Engineer: A glutamine on one of the target's helices sits in the middle of this site, between our nanobody's CDR1 and CDR3 loops. The target is a bacterial beta-lactamase hydrolase-like protein with a phosphatase-like domain.

Target sequence: MNIRKLDDNFSATAQIMPDQVKAVAAAGYRSIVCARPDNEEFGQPSFAEVARAAEAEGLQIVHIPVSGGLGEEQIIRFHQAWEEVPKPVLGYCRSGARAGSLYATLNK

Starting nanobody: DVQLVESGGGLVQPGGSLRLSCAASGFTSSIRMESWFRQAPGKEREFIGAISTRSGRTYYAVSEKGRFTISRDNSKNTLYLQMNSLRPEDTAVYYCAALESVLIGGVLKFKIYWGQGTLVTVSS

Modelled complex:
Amino acid sequence: MNIRKLDDNFSATAQIMPDQVKAVAAAGYRSIVCARPDNEEFGQPSFAEVARAAEAEGLQIVHIPVSGGLGEEQIIRFHQAWEEVPKPVLGYCRSGARAGSLYATLNK
Amino acid sequence: DVQLVESGGGLVQPGGSLRLSCAASGFTSSIRMESWFRQAPGKEREFIGAISTRSGRTYYAVSEKGRFTISRDNSKNTLYLQMNSLRPEDTAVYYCAALESVLIGGVLKFKIYWGQGTLVTVSS
Repeated sequence: MNIRKLDDNFSATAQIMPDQVKAVAAAGYRSIVCARPDNEEFGQPSFAEVARAAEAEGLQIVHIPVSGGLGEEQIIRFHQAWEEVPKPVLGYCRSGARAGSLYATLNK
Repeated sequence: DVQLVESGGGLVQPGGSLRLSCAASGFTSSIRMESWFRQAPGKEREFIGAISTRSGRTYYAVSEKGRFTISRDNSKNTLYLQMNSLRPEDTAVYYCAALESVLIGGVLKFKIYWGQGTLVTVSS
């Protein structure tokens, strides 16, 4: 995994496979944000598959799928999730860019 | 159990001001975001802005810069929308909403509660 740390509370990465979630927990992350819609790409694990692995490791997880641009609904859901989930948080999508964009709305 | 009731709508002249209220009851600690939306005839429902019930942080849709202000009176559990410099294009049914999060099996899910709406008509 190539994790990009943005600050002490948030990091972004590309698609997480279910078998990598144990390593995510071992790295000290407490929560995961998935910004990737299901079925974007052949061979993509579903959010449900990653969520099952997260539950097995005691991690919280939230799905805030972003298609195209970042809408107000996604921003509101991310802000509420941010107030609730334990930190540090690992965000992912296909490349991590959409997850990073959600995080950037906290400081605007 | 969660109830949201908007009030303060009515007829107002262009350039005028109006303050909408949203009285809330049945809130739990899991409701942490309240927001205003509006729906003009023949259009999709449009986000106006939101406020965190815990931090008081506000943010607004880009299209609403400078004319609308969201605030909350925690002692009355009431959300407000102050609308200034009203235009005919602001004619719509205005809704308040509350966003609840629920943790199910480690997954944080969202549930939205809507008020009934209050009509604002901006016309000379």

Analyst: That is Gln80, numbering each chain sequentially, with no antibody scheme. All structures and binding effects here are computed, not measured, and may be mistaken.

Engineer: After p.Met33Arg in CDR1, does the binder attach better?

Analyst: Yes, it is predicted to attach better, and this becomes the working design. Methionine rests against the target's His79 and Gln80. Arginine keeps those contacts, hydrogen-bonds to the His79 backbone and to Gln80, and forms a salt bridge with target Glu83. The added polar contacts probably help.

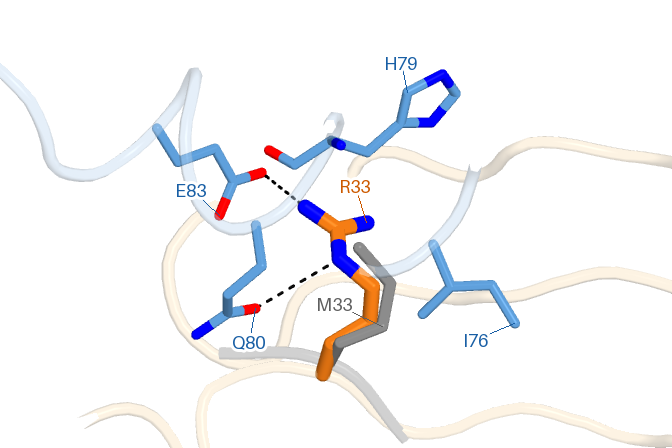
The p.Met33Arg swap, with the old side chain gray, the new one orange, and target Ile76, His79, Gln80 and Glu83 blue. Throughout, dashed lines are the polar contacts of just the one model drawn; some don't hold up in repeat predictions, and the text doesn't count them.

Engineer: Could p.Arg32Asn, next door, give a tighter hold?

Analyst: No, the modelled hold is looser, so arginine stays. Both side chains touch target Gln80, and asparagine adds a hydrogen bond to target Glu84. That bond may not make up for removing a positive charge near an acidic stretch of helix.

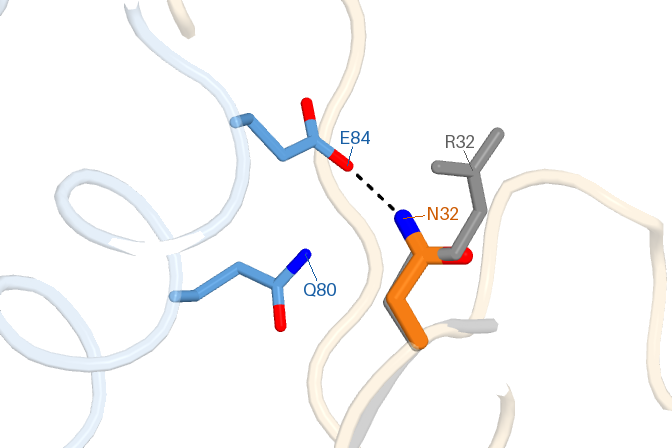
The p.Arg32Asn swap beside target Gln80 and Glu84.

Engineer: Should I prioritize p.Leu108Tyr in CDR3?

Analyst: No, deprioritize it; predicted binding falls sharply. Leucine makes a backbone hydrogen bond with Ile61 on a target strand, and nestles against the target's Val62, Ala81 and Glu84. Tyrosine yields no reliable bound structure, so it is only an inference that its ring is too large.

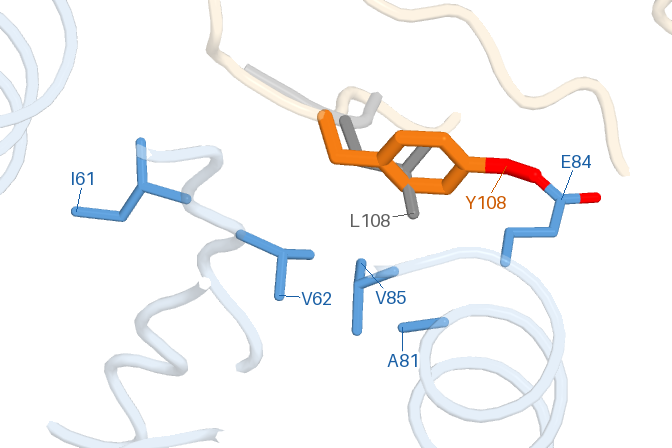
The p.Leu108Tyr swap among target Ile61, Val62, Ala81 and Glu84.

Engineer: Would you expect p.Leu108Ile to loosen the hold?

Analyst: Yes, it is expected to loosen, and leucine remains. Isoleucine preserves the backbone bond to target Ile61 and the contact with target Val62, but no longer reaches Ala81 or Glu84 on the helix. Spanning strand and helix seems to depend on leucine's shape as well as its hydrophobicity.

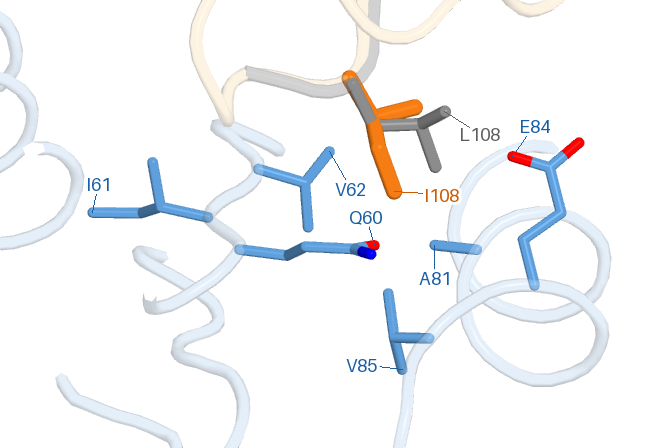
The p.Leu108Ile swap among target Ile61, Val62, Ala81 and Glu84.

Engineer: Does the binder attach better after p.Leu99Thr, also in CDR3?

Analyst: No, it is predicted to attach far less well. Leucine lies across the target's Ile76, Arg77 and Gln80, while threonine retains only Gln80. Binder Arg33 also loses its contacts with target His79. A short polar side chain probably leaves too much of this helix uncovered.

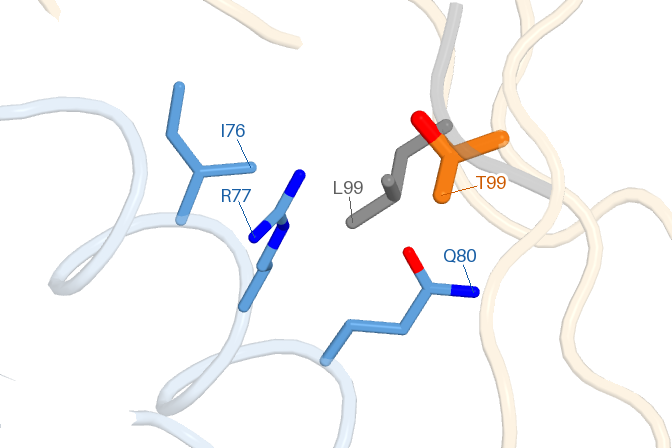
The p.Leu99Thr swap facing target Ile76, Arg77 and Gln80.

Engineer: Could p.Leu99Ile tighten the hold?

Analyst: No, the computed hold is looser, so the working design keeps leucine. Isoleucine also touches target Gln80 while losing Ile76 and Arg77. Like threonine, it branches close to the backbone, which may limit its reach. Its greater nonpolar surface could explain the smaller penalty.

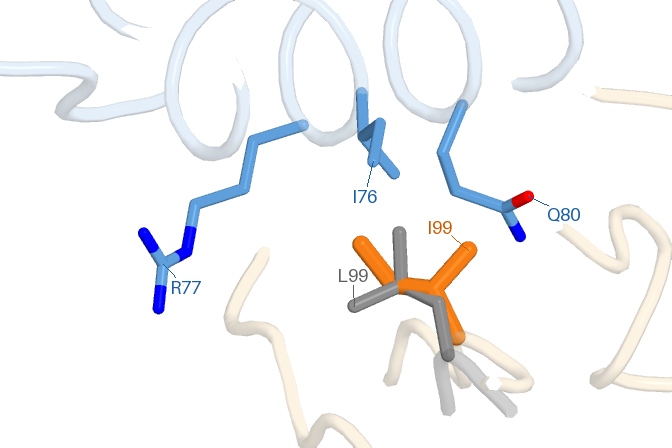
The p.Leu99Ile swap facing target Ile76, Arg77 and Gln80.

Engineer: Does p.Phe110Asp in CDR3 deserve priority?

Analyst: No, set it aside; predicted binding drops steeply. The phenylalanine ring touches the target's Val62, Ile64, Arg77 and Gln80. The aspartate variant cannot be placed on the target with confidence. Replacing a broad ring with a small charged group likely suits this partly hydrophobic patch poorly.

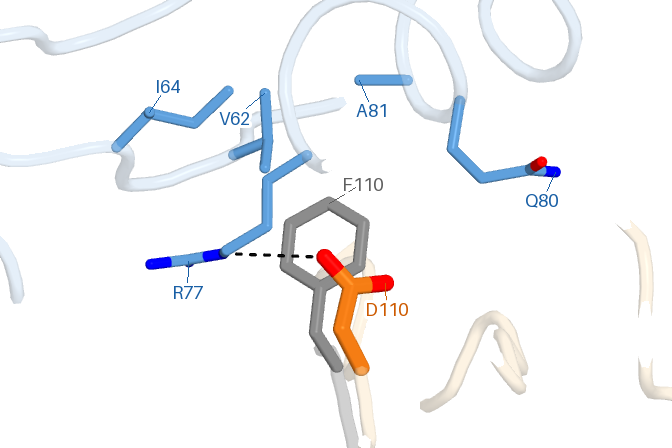
The p.Phe110Asp swap among target Val62, Ile64, Arg77, Gln80 and Ala81.

Engineer: Would p.Ile112Phe, further along CDR3, loosen the hold?

Analyst: No, it tightens the predicted hold, and the swap joins the working design. Isoleucine only grazes the target's Glu73 and Arg77, whereas phenylalanine settles against its Ile76 and Arg77. The larger ring plausibly fills unused space. Elsewhere, binder Arg32 regains a salt bridge with target Glu84, and binder Phe37 meets target Glu73.

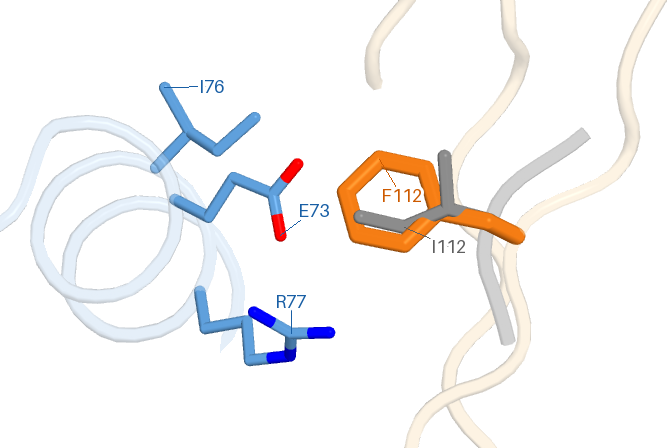
The p.Ile112Phe swap beside target Glu73, Ile76 and Arg77.

Engineer: With p.Gly105Gln in CDR3, does it attach better than before?

Analyst: No, it is predicted to attach about as before, so glycine stays. Either residue merely brushes target Glu55. Glutamine finds no real partner, which suggests this position lies at the rim of the interface.

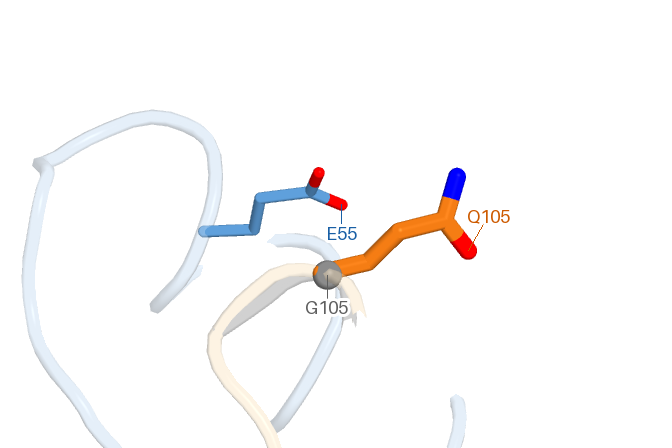
The p.Gly105Gln swap near target Glu55.

Engineer: Could a step back to CDR1, with p.Arg33Tyr, give a tighter hold?

Analyst: No, a looser hold is predicted. Tyrosine keeps the contacts with target His79 and Gln80 and adds packing against Ile76 and Glu83, but the salt bridge to Glu83 becomes a hydrogen bond. Binder Phe112 also comes away from target Ile76. The bulky ring may gain its contacts at a neighbour's expense.

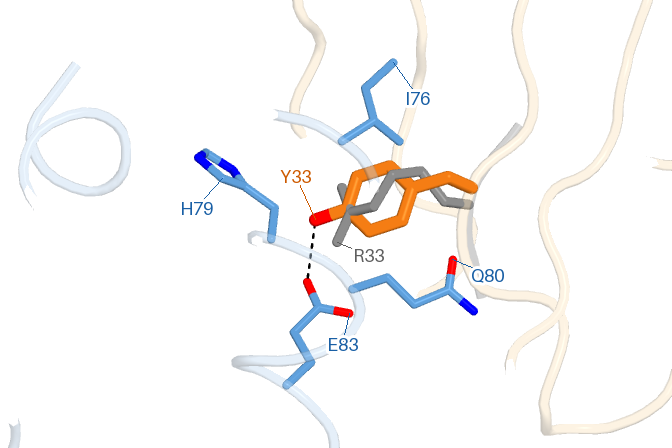
The p.Arg33Tyr swap facing target Ile76, His79, Gln80 and Glu83.

Engineer: Should I favor p.Tyr59Leu in CDR2 when choosing what to make?

Analyst: No, give it low priority; computed binding falls. Tyrosine hydrogen-bonds to target Glu72 and leans on Ile75 and His79 of the same helix. Leucine scarcely reaches the target's Ile75 and Ile76. It has no hydroxyl and appears too short to replace the ring.

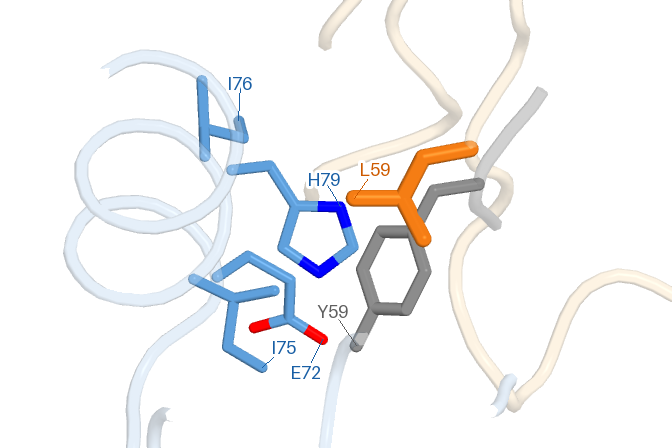
The p.Tyr59Leu swap beside target Glu72, Ile75, Ile76 and His79.

Engineer: Would you expect p.Arg33Val to loosen the hold?

Analyst: No, the modelled hold tightens, and valine replaces arginine in the working design. It gives up the salt bridge with target Glu83 but still touches His79 and Gln80. The backbones of binder Ser30, Arg32 and Val33 now hydrogen-bond to target Gln80. A compact side chain may let CDR1 seat more closely, outweighing the polar contacts that arginine offers over methionine.

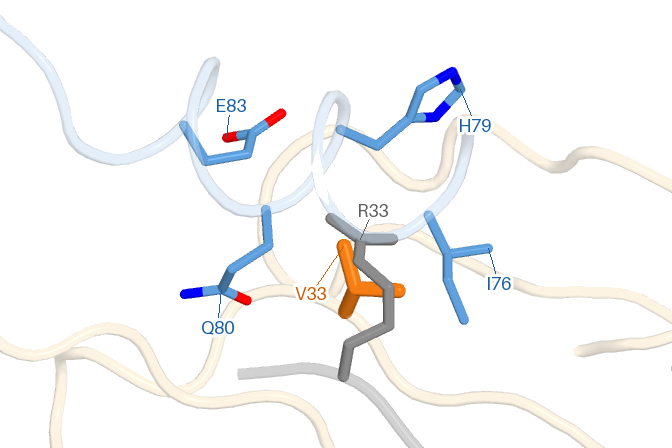
The p.Arg33Val swap facing target Ile76, His79, Gln80 and Glu83.

Engineer: Does p.Gly106His in CDR3 make the binder attach better?

Analyst: No, predicted attachment is much weaker. The backbone bond to target Ile61 survives, and histidine adds contacts with the target's Glu55, Gly58 and Leu59. However, binder Ser30 and Arg32 lose their backbone bonds to target Gln80. The local contacts do not explain so large a drop; glycine may allow a loop shape that histidine strains.

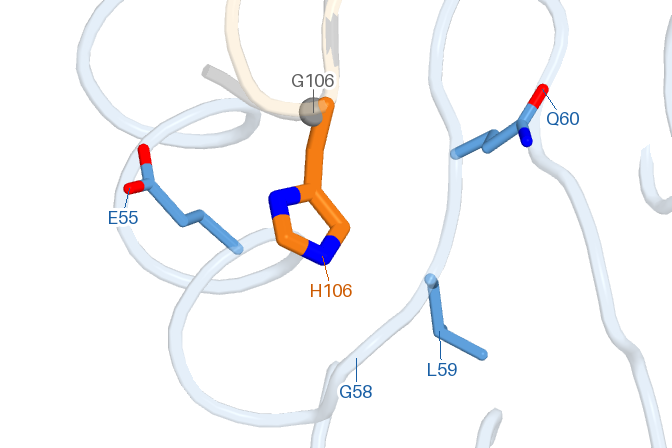
The p.Gly106His swap near target Glu55, Gly58, Leu59 and Gln60.

Engineer: Could p.Ser101Tyr, in the same loop, give a firmer hold?

Analyst: No, the expected hold is far looser. Serine sits against target Gln80 and hydrogen-bonds to it. With tyrosine there is no trustworthy complex to inspect. Both carry a hydroxyl, but the space beside that glutamine probably cannot take a ring.

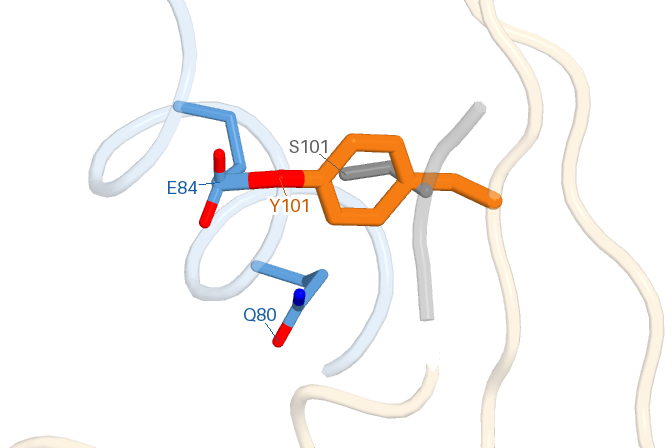
The p.Ser101Tyr swap beside target Gln80 and Glu84.

Engineer: Should I prioritize the neighbouring swap, p.Glu100Ser?

Analyst: There is no particular reason to; predicted binding is essentially unchanged, and glutamate stays. Both residues make only glancing contact with target Gln80, so the charge here seems to matter little.

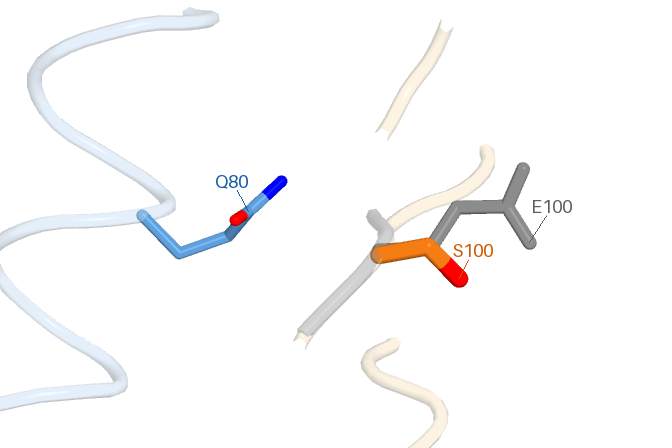
The p.Glu100Ser swap near target Gln80.

Engineer: Would you expect p.Phe110Glu to weaken the hold?

Analyst: Yes, the predicted hold loosens greatly. At this step the ring touches the target's Val62, Ile64, Arg77, Gln80 and Ala81. Glutamate forms a salt bridge with Arg77 and a hydrogen bond to the Ala81 backbone, but loses the rest. Pairing charges apparently cannot repay the lost hydrophobic packing.

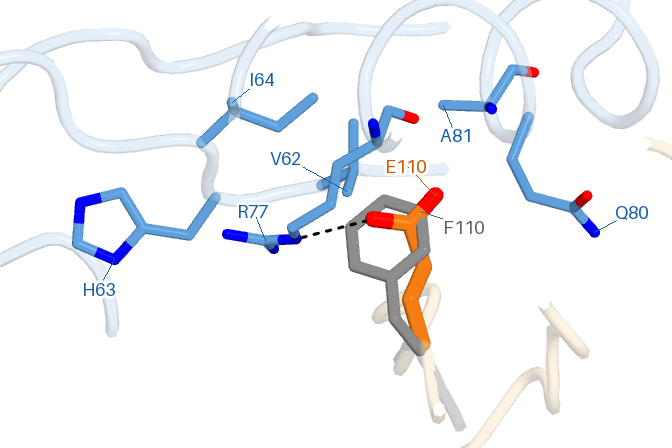
The p.Phe110Glu swap among target Val62, Ile64, Arg77, Gln80 and Ala81.

Engineer: After p.Phe110Asn, does the binder attach better than the working design?

Analyst: No, it is computed to attach far less well, so phenylalanine stays. Of the ring's target partners, asparagine only skims Val62 and Arg77, and binder Val33 loses its backbone bond to target Gln80. Since asparagine is neutral, the problem it shares with aspartate and glutamate is probably the missing hydrophobic bulk.

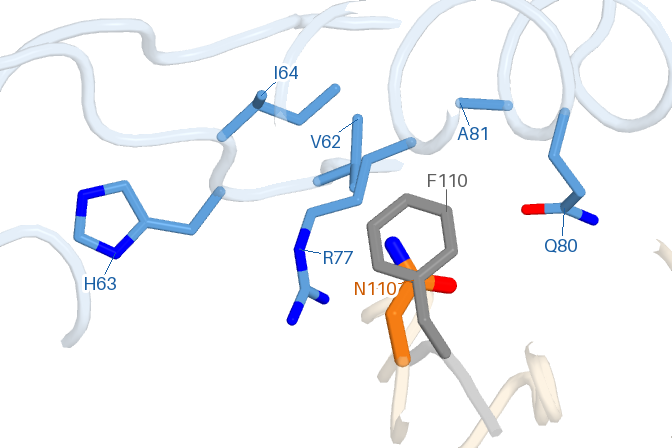
The p.Phe110Asn swap among target Val62, Ile64, Arg77, Gln80 and Ala81.

Engineer: Which design comes out best overall?

Analyst: The one carrying p.Met33Val and p.Ile112Phe relative to the start. It is predicted to bind far better than the starting nanobody, and its interface is modelled with confidence.

Its sequence: DVQLVESGGGLVQPGGSLRLSCAASGFTSSIRVESWFRQAPGKEREFIGAISTRSGRTYYAVSEKGRFTISRDNSKNTLYLQMNSLRPEDTAVYYCAALESVLIGGVLKFKFYWGQGTLVTVSS

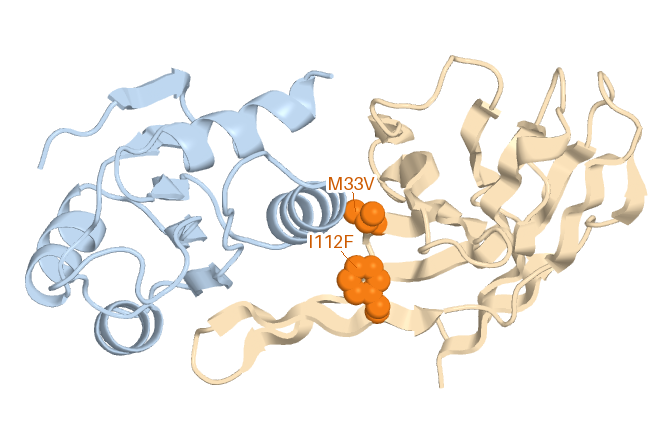
The whole final complex, with the target pale blue, the binder pale orange, and the binder's Val33 and Phe112 side chains as orange spheres.

Engineer: What does this target want from a binder?

Analyst: The predictions favor hydrogen bonds around target Gln80, with hydrophobic cover alongside. In the binder, that means compact valine at 33, with the CDR1 backbone and little Ser101 bonding to the glutamine. Binder Leu99 and Phe112 cover the helix around target Ile76, while binder Leu108 and Phe110 bridge helix and strand. The backbones of binder Gly106 and Leu108 pair with target Ile61. On the flanks, the predictions favor the binder's aromatic Tyr59 against target Ile75 and His79, and its positive Arg32 near target Glu84.

They argue against polar replacements for the binder's ring at 110, branching close to the backbone at 99 or 108, and bulky rings at 33, 101, 106 or 108. Binder positions 100 and 105 tolerate the swaps tried, without predicted gain. An extra hydrogen bond or salt bridge is no guarantee here, and the predictions mostly reward side chains that fit their space while leaving the neighbouring contacts intact.